The target is an HTH tetR-type domain-containing protein from Actinomycetes, possibly a single domain of it: MGEVADLVGVSRPTLYKEFADKKGLGDALLVQEAERFLAGIDRILEENAGDVGGGITAAVRYTIAEAETSPLLRAVLTANHGVEPEATGTGILPLLPTSASLLQLASEALVTWFLEHFPALDATDVADVVDAMVRLTVSGLVLPAADASSTADRISRVAIRYLHLDAL

The starting design is a 73-residue minibinder: MSEHERELLLEYVRLMERIVKVIIRTVKAGNLDNARRIRRYARQKLNRHLAIAREYGQDEIVEEAEYLLSQLN

Predicted complex (target, then binder):
């Protein structure tokens, strides 16, 4: 019984191990979840093109909410962010919907959005703040605060002040 | 590579097409230092995406990534 029904009946650590060991099925499920998640991020950013702080807050809140309702997405977003692809022996992980690939793709979408709407911003500063935002969001998933919505507001404030967008 | 994985890889190569347009506008605006920084970012990401597209035999994505890289010379 190696079907999905067996996965529902096992503990989370066991499920994660079996998922990783059955790469063909796991990859398909991960890609579908990643595609859905990234589509949601893109929609939020488009809806908030005129409101950078609102866009950032909404994107972080969305990420936290989706991770709360999708154990698969949560596992993808929180797994082994510091592991180099070479160390795992799988050079395809950076762009596959593993935790590193998904966060890299989300980061690229955010950087693109910032530079399209604020092309005068220093591109190095944008890349740095997006990296920090992503890492702080993942930290909030692993070490959740009692008030998850305040985490999104905090991350938004840090990004806005770092980029000098709070005076507008 | 699954159809969904191919779609994701293609989408992120196409994000860099949007960045190429930003670079062109930044050069026209005279901000050459920032244009070089954006170009460096775009080259790094495109080379990573290209390597994966080549590994998985995704010829159309390879062609698109190589075209965009040629615009960043």
């Amino acid at each position: 019984m190696g079907e999905v029904a067996d996965l529902v009946g096992v503990s989370r650590p066991t499920l994660y191990k079996e998922f990783a060991d059955k790469k063909g099925l796991g990859d398909a499920l991960l890609v579908q979840e990643a595609e859905r998640f990234l589509a949601g991020i893109d929609r939020i950013l488009e809806e908030n093109a005129g409101d950078v702080g609102g866009g950032i807050t909404a994107a972080v809140r969305y990420t936290i909410a989706e991770a709360e309702t999708s154990p698969l997405l949560r596992a993808v977003l929180t797994a082994n962010h510091g592991v180099e692809p070479e160390a795992t022996g799988t050079g395809i992980l950076p762009l596959l919907p593993t935790s590193a690939s998904l966060l890299q793709l989300a980061s690229e979408a955010l950087v693109t959005w910032f530079l399209e709407h604020f092309p005068a911003l220093d591109a190095t500063d944008v890349a740095d703040v997006v990296d920090a935002m992503v890492r702080l969001t993942v930290s909030g998933l692993v070490l959740p605060a009692a008030d998850a919505s305040s985490t999104a507001d905090r991350i938004s404030r840090v990004a806005i002040r770092y980029l000098h967008l709070d005076a507008l | 590579m699954s159809e969904h994985e191919r779609e994701l890889l293609l989408e992120y190569v196409r994000l860099m097409e949007r960045i190429v347009k930003v670079i062109i506008r930044t050069v026209k605006a005279g901000n050459l230092d920032n244009a070089r920084r954006i170009r460096r970012y775009a080259r790094q990401k495109l080379n990573r995406h290209l390597a994966i597209a080549r590994e998985y035999g995704q010829d159309e994505i390879v062609e698109e990534a190589e075209y965009l890289l040629s615009q960043l010379n």

The site on the target includes helical stretches from Val31 to Asp42 and Gln104 to Glu116, a loop around Leu95, and another from Pro119 to Asp122. It mixes nonpolar patches with acidic side chains, and the binder meets it with two helices. All structures and outcomes described here are computed predictions, with none measured by experiment. Each design is made from, and compared with, the best so far, called the parent.

## Position 48

What verdict would you give arginine 48 to methionine? Favourable; predicted binding goes up. Arg48, on the binder's second helix, hydrogen-bonds to the target's Gln104, whereas methionine only grazes it. Binder Ile38 also loses contact with target Ala123. These contacts do not explain the gain, but Met48 is carried forward.

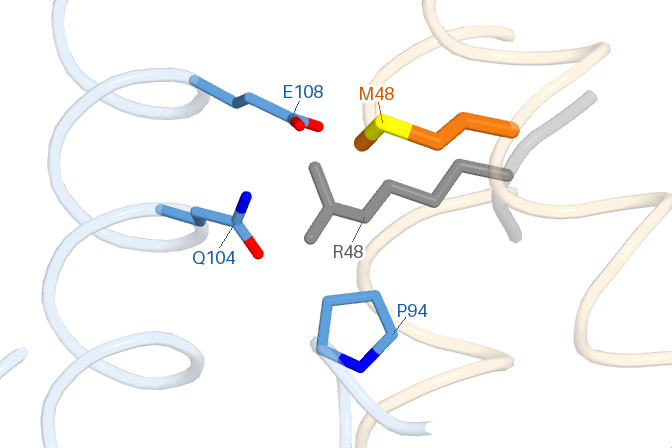
Arginine 48 to methionine, with the old side chain in gray, the new one in orange, and target Pro94, Gln104 and Glu108 in blue. The close-ups each come from a single predicted structure, whose polar contacts are dashed; the text follows the consensus of the predictions, so the two can differ.

## Positions 11 and 31

Does binding rise after changing glutamate 11 to phenylalanine and asparagine 31 to isoleucine? No, it is predicted to fall. On the binder's first helix, Glu11 brushes target Leu105, and phenylalanine makes only glancing contact with that residue and target Leu38. In the binder's loop, Ile31 settles against target Ala120, which asparagine only skimmed. Binder Arg18 and Lys45 even gain salt bridges, so the contacts offer no clear cause, and neither replacement can be blamed alone. The parent stays.

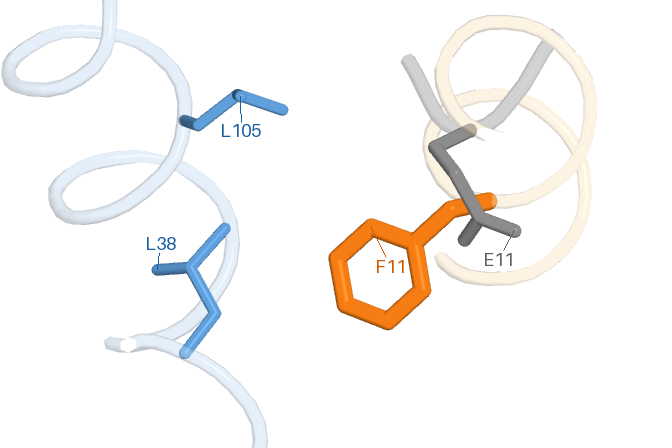
Glutamate 11 to phenylalanine, beside target Leu38 and Leu105.

## Position 45

Would changing lysine 45 to serine make a stronger or a weaker candidate? Much weaker, the prediction suggests. Lys45, on the binder's second helix, lies against target Glu108, and with serine the binder cannot be placed reliably. A long, positive side chain probably suits this acidic neighbour, and serine has neither the reach nor the charge. Lys45 is kept.

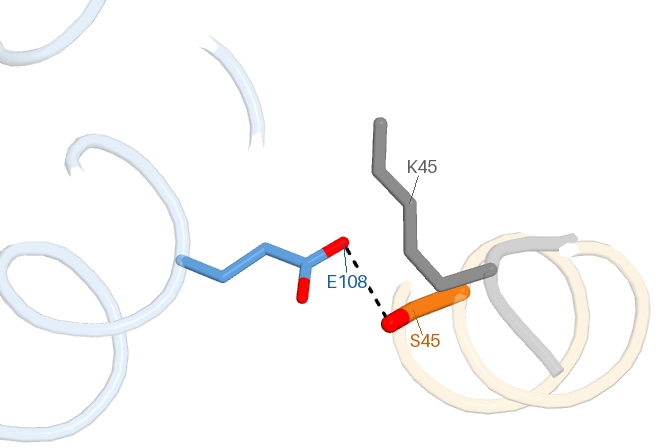
Lysine 45 to serine, with target Glu108.

## Positions 15 and 41

Does pairing leucine 15 to alanine with tyrosine 41 to arginine improve binding, or is it a liability? It is a serious predicted liability. In the parent, Leu15 rests against target Leu105, Glu108 and Ala109, while the binder's Tyr41 covers target Val111. No dependable arrangement emerges for the new design. Shrinking one side chain and charging the other may strip nonpolar contact from both helices, though their effects cannot be separated. Both replacements are dropped.

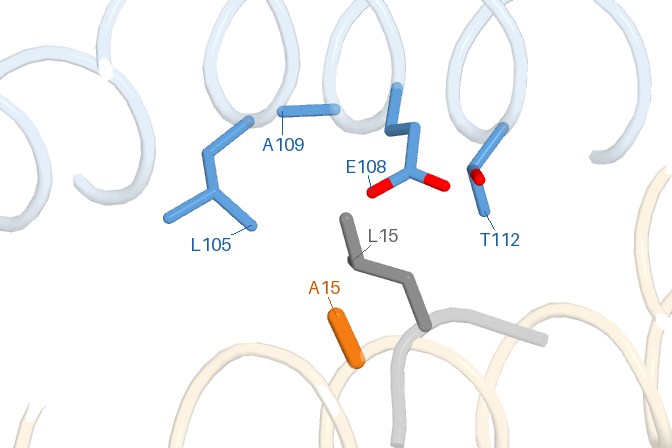
Leucine 15 to alanine, among target Leu105, Glu108, Ala109 and Thr112.

## Positions 7 and 11

How would you judge glutamate 7 to asparagine together with glutamate 11 to tyrosine? Very favourable; modelled binding goes up sharply. The binder's Glu7 has no steady partner, and its Glu11 hardly reaches the target. Now Asn7 hydrogen-bonds to target Glu35, and Tyr11 leans on and hydrogen-bonds to target Asp42. Binder His4 also gains a hydrogen bond to target Gln32.

Trading negative charges for hydrogen-bond donors plausibly suits this acidic stretch, and tyrosine has the hydroxyl that phenylalanine lacks. The credit belongs to the pair, and this design becomes the parent.

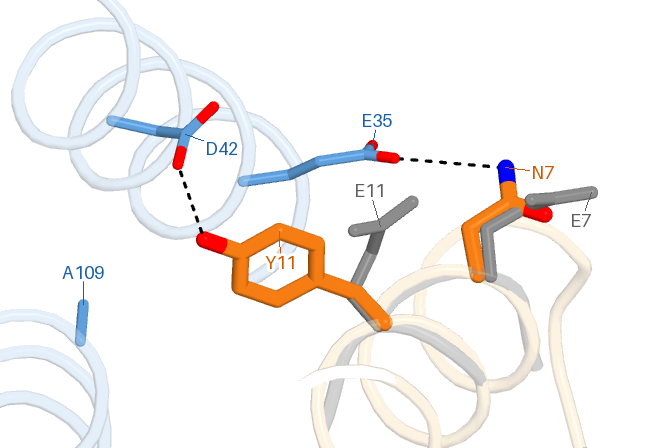
Glutamate 7 to asparagine and glutamate 11 to tyrosine, near target Glu35, Asp42 and Ala109, with the old binder laid onto the new pose.

## Positions 5 and 52

Does binding increase with glutamate 5 to aspartate and isoleucine 52 to lysine? No, computed binding falls. The shorter aspartate stays against target Val31 but exchanges the target's Leu93 for its Pro94 and Leu95. Binder Ile52 has no steady contact in this parent, while lysine reaches target Leu95 and Pro97. Placing a charge by that nonpolar loop may be costly, as may the loss of the hydrogen bond from binder His4 to target Gln32. Neither replacement is kept.

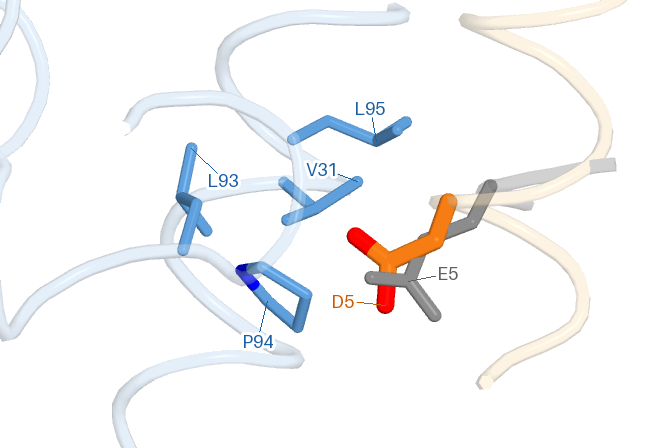
Glutamate 5 to aspartate, with target Val31, Leu93, Pro94 and Leu95.

## Positions 12 and 19

Is a design with tyrosine 12 to glycine and isoleucine 19 to valine a stronger or a weaker candidate? Stronger, it seems from the prediction. Binder Tyr12 contacts target Leu38, Leu105 and Glu108 and hydrogen-bonds to the Leu105 backbone; glycine gives up nearly all of this. At position 19, valine keeps target Thr112 but loses Leu115.

Meanwhile, binder Leu8 gains contact with target Val31 and Ala34, and binder Asn7 nestles against target Glu35. Less bulk may let the first helix seat better, although neither replacement is tested alone. Both pass into the new parent.

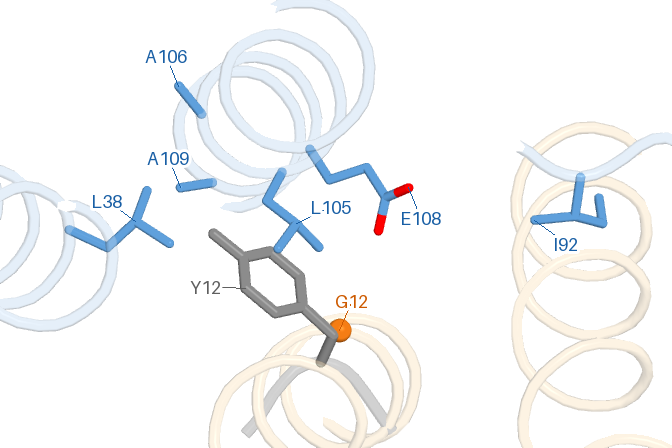
Tyrosine 12 to glycine, with target residues including Leu38, Leu105 and Glu108.

## Position 18

Is arginine 18 to alanine an improvement or a liability? A major liability for predicted binding. Binder Arg18 stretches across target Thr112 and forms a salt bridge with target Glu116. Alanine scarcely reaches either, so the loss probably reflects both missing contact and missing charge. The parent keeps its arginine.

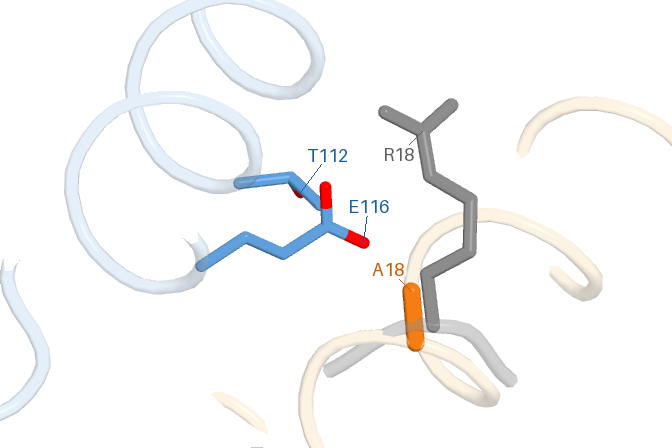
Arginine 18 to alanine, opposite target Thr112 and Glu116.

## Position 22

What is your verdict on valine 22 to isoleucine? Very unfavourable; predicted binding drops steeply. Binder Val22 fits against target Leu115 and Glu116. With isoleucine the binder sits differently, and this residue meets target Leu105 and Glu108 instead. The original spot may have no room for even one extra carbon. Val22 stays.

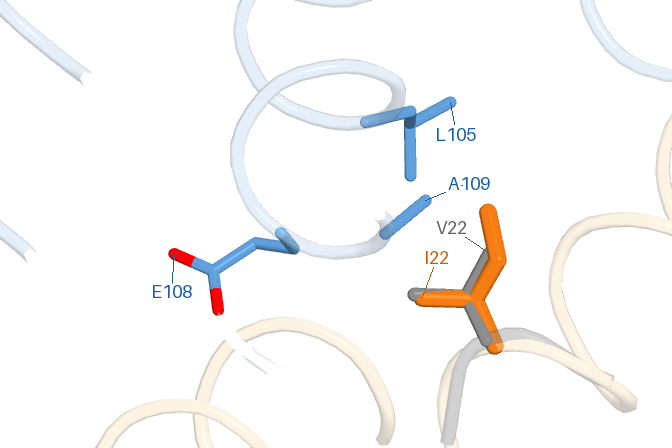
Valine 22 to isoleucine, near target Leu105, Glu108 and Ala109, with the old binder overlaid on the new pose.

## Positions 25 and 52

Does binding rise after arginine 25 to asparagine and isoleucine 52 to tryptophan? No, it is predicted to stay about flat. Binder Arg25 hydrogen-bonds to the backbone of target Glu116, whereas asparagine finds no lasting partner. Ile52 touches target Leu95 in this parent, and tryptophan touches neighbouring Leu96 instead. Binder Leu8 also loses target Leu105. The changes may be minor or may offset each other, and the parent is retained.

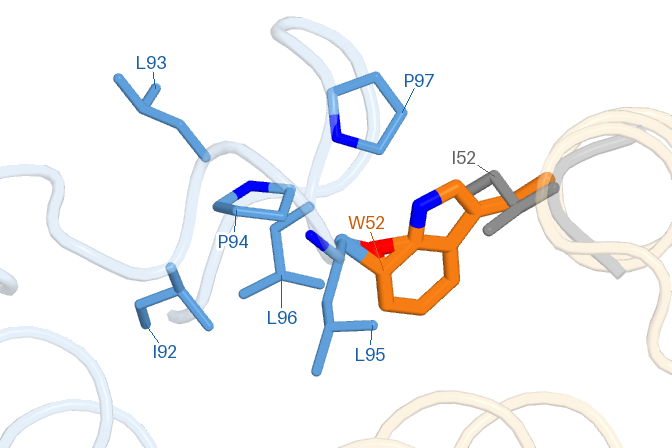
Isoleucine 52 to tryptophan, beside target residues Ile92 through Pro97.

## Position 22 again

Would valine 22 to leucine give a stronger or a weaker candidate? Far weaker, as modelled. The binder again adopts a different placement, with residue 22 leaving target Leu115 and Glu116 for Glu108 and Ala109. Leucine and isoleucine branch differently but are equally large, which points to size as the likely problem. The replacement is dropped.

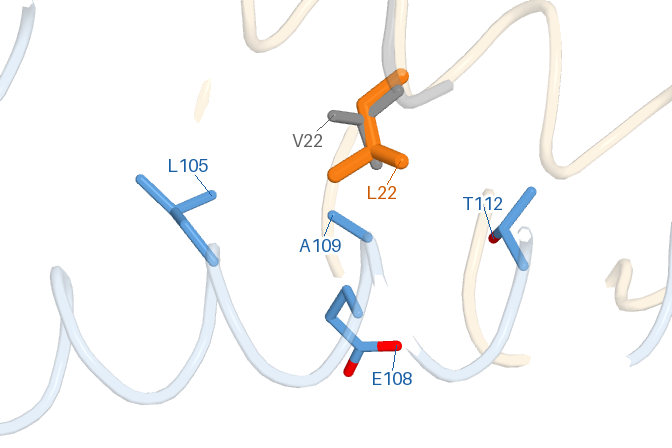
Valine 22 to leucine, near target Leu105, Glu108, Ala109 and Thr112, with the old binder laid onto the new pose.

## Positions 34 and 48

Do asparagine 34 to glutamate and methionine 48 to arginine improve binding, or are they a liability? They are a large predicted liability. Binder Asn34 hydrogen-bonds to the target backbone at Pro119, Leu121 and Ala123 and sits against Asp122. In the new design the binder relocates: Glu34 only skims target Thr98, and residue 48 leaves target Gln104 to bond with the backbone of target Lys23.

Glutamate cannot donate hydrogen bonds as asparagine does, and target Asp122 may repel it. However, restoring Arg48 also undoes an earlier gain, so both may contribute. Neither is kept.

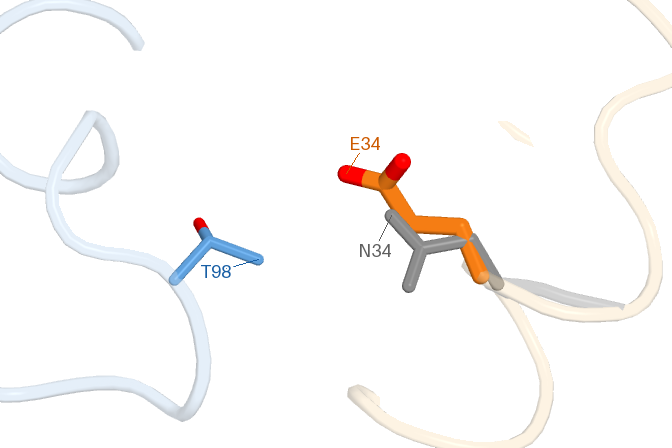
Asparagine 34 to glutamate, near target Thr98, with the old binder overlaid on the new pose.

## Positions 34 and 38

What verdict fits asparagine 34 to tyrosine with isoleucine 38 to glutamine? Neutral; computed binding is roughly flat. Tyrosine gives up asparagine's hydrogen bonds but lies against target Ala120 and bonds to its backbone. Glutamine trades isoleucine's contact with target Leu115 and Ala123 for a bond to the backbone of target Pro119. The pair appears to offer another way to hold the same loop. The parent is unchanged.

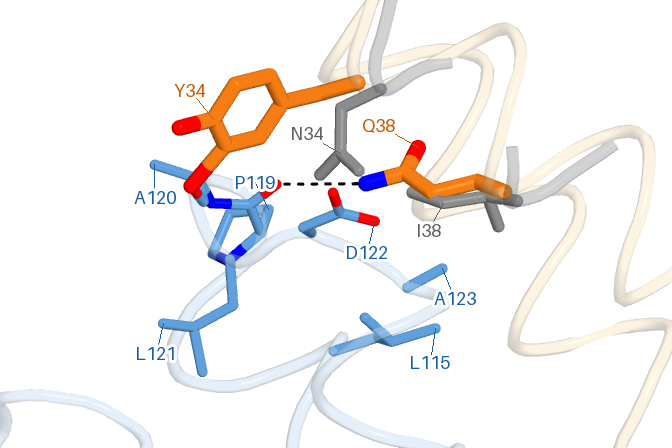
Asparagine 34 to tyrosine and isoleucine 38 to glutamine, with target Leu115 and Pro119 through Ala123.

## Position 11

Does binding go up with tyrosine 11 to arginine? No, it is expected to stay about level. Arginine keeps the contact with target Leu38, replaces the hydrogen bond to target Asp42 with a salt bridge, and bonds to the backbone of target Leu105. Binder Leu8, however, loses target Ala34 and Leu105, which may cancel any benefit. Tyr11 remains.

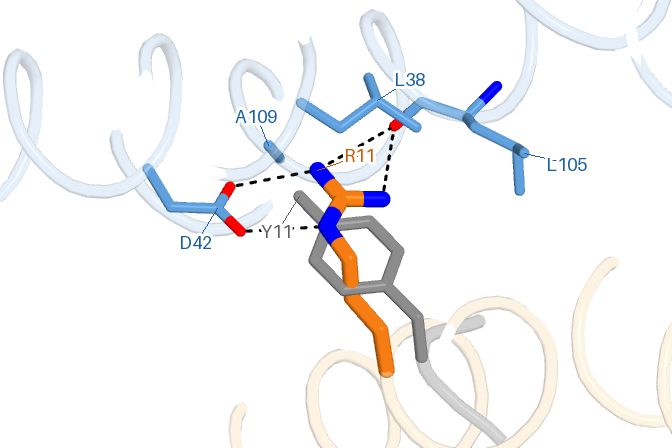
Tyrosine 11 to arginine, among target Leu38, Asp42, Leu105 and Ala109.

## Position 18 again

Would arginine 18 to histidine make the candidate stronger or weaker? Much weaker, by prediction. The parent's arginine lies along target Thr112 and pairs with target Glu116, while the histidine design has no trustworthy placement. Being shorter and mostly uncharged at neutral pH, histidine probably fails to sustain the salt bridge, as alanine does. Arg18 is retained.

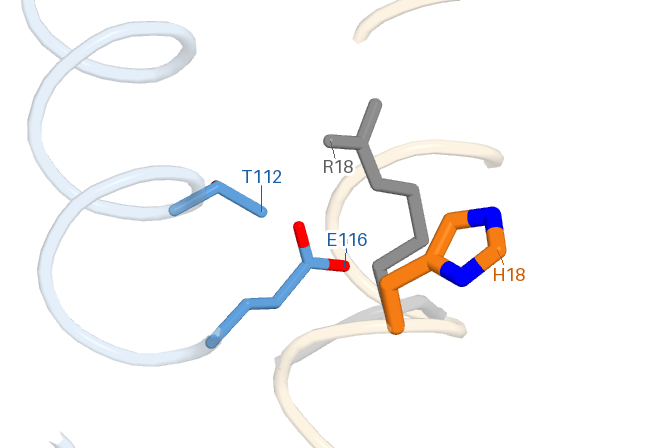
Arginine 18 to histidine, near target Thr112 and Glu116, with the variant laid onto the parent's pose.

## What does this target want from a binder?

The best design overall carries Asn7, Tyr11, Gly12, Val19 and Met48, has a confidently modelled interface, and ranks far above the start: MSEHERNLLLYGVRLMERVVKVIIRTVKAGNLDNARRIRRYARQKLNMHLAIAREYGQDEIVEEAEYLLSQLN

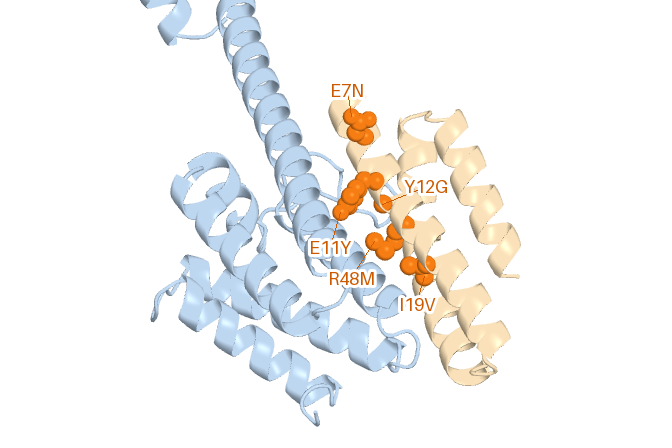
The whole final complex, with the target in pale blue, the binder in pale orange, and side chains that differ from the start as orange spheres.

The predictions favour long, positive side chains at binder positions 18 and 45, facing target Glu116 and Glu108, and a compact valine at 22 against target Leu115. Single replacements support each of these. The case for keeping binder Leu15 and Tyr41 as nonpolar contacts rests on a paired change.

They also favour hydrogen-bond donors facing target Glu35 and Asp42: asparagine at binder position 7, with tyrosine or arginine at 11. The target loop around Pro119 appears to want partners for its backbone, supplied by binder Asn34 or by Tyr34 with Gln38. Smaller residues at binder positions 12 and 19 are favoured together, as is methionine over arginine at 48.

The predictions argue against short, uncharged residues at binder positions 18 and 45, extra bulk at 22 and, less certainly, a negative charge at 34.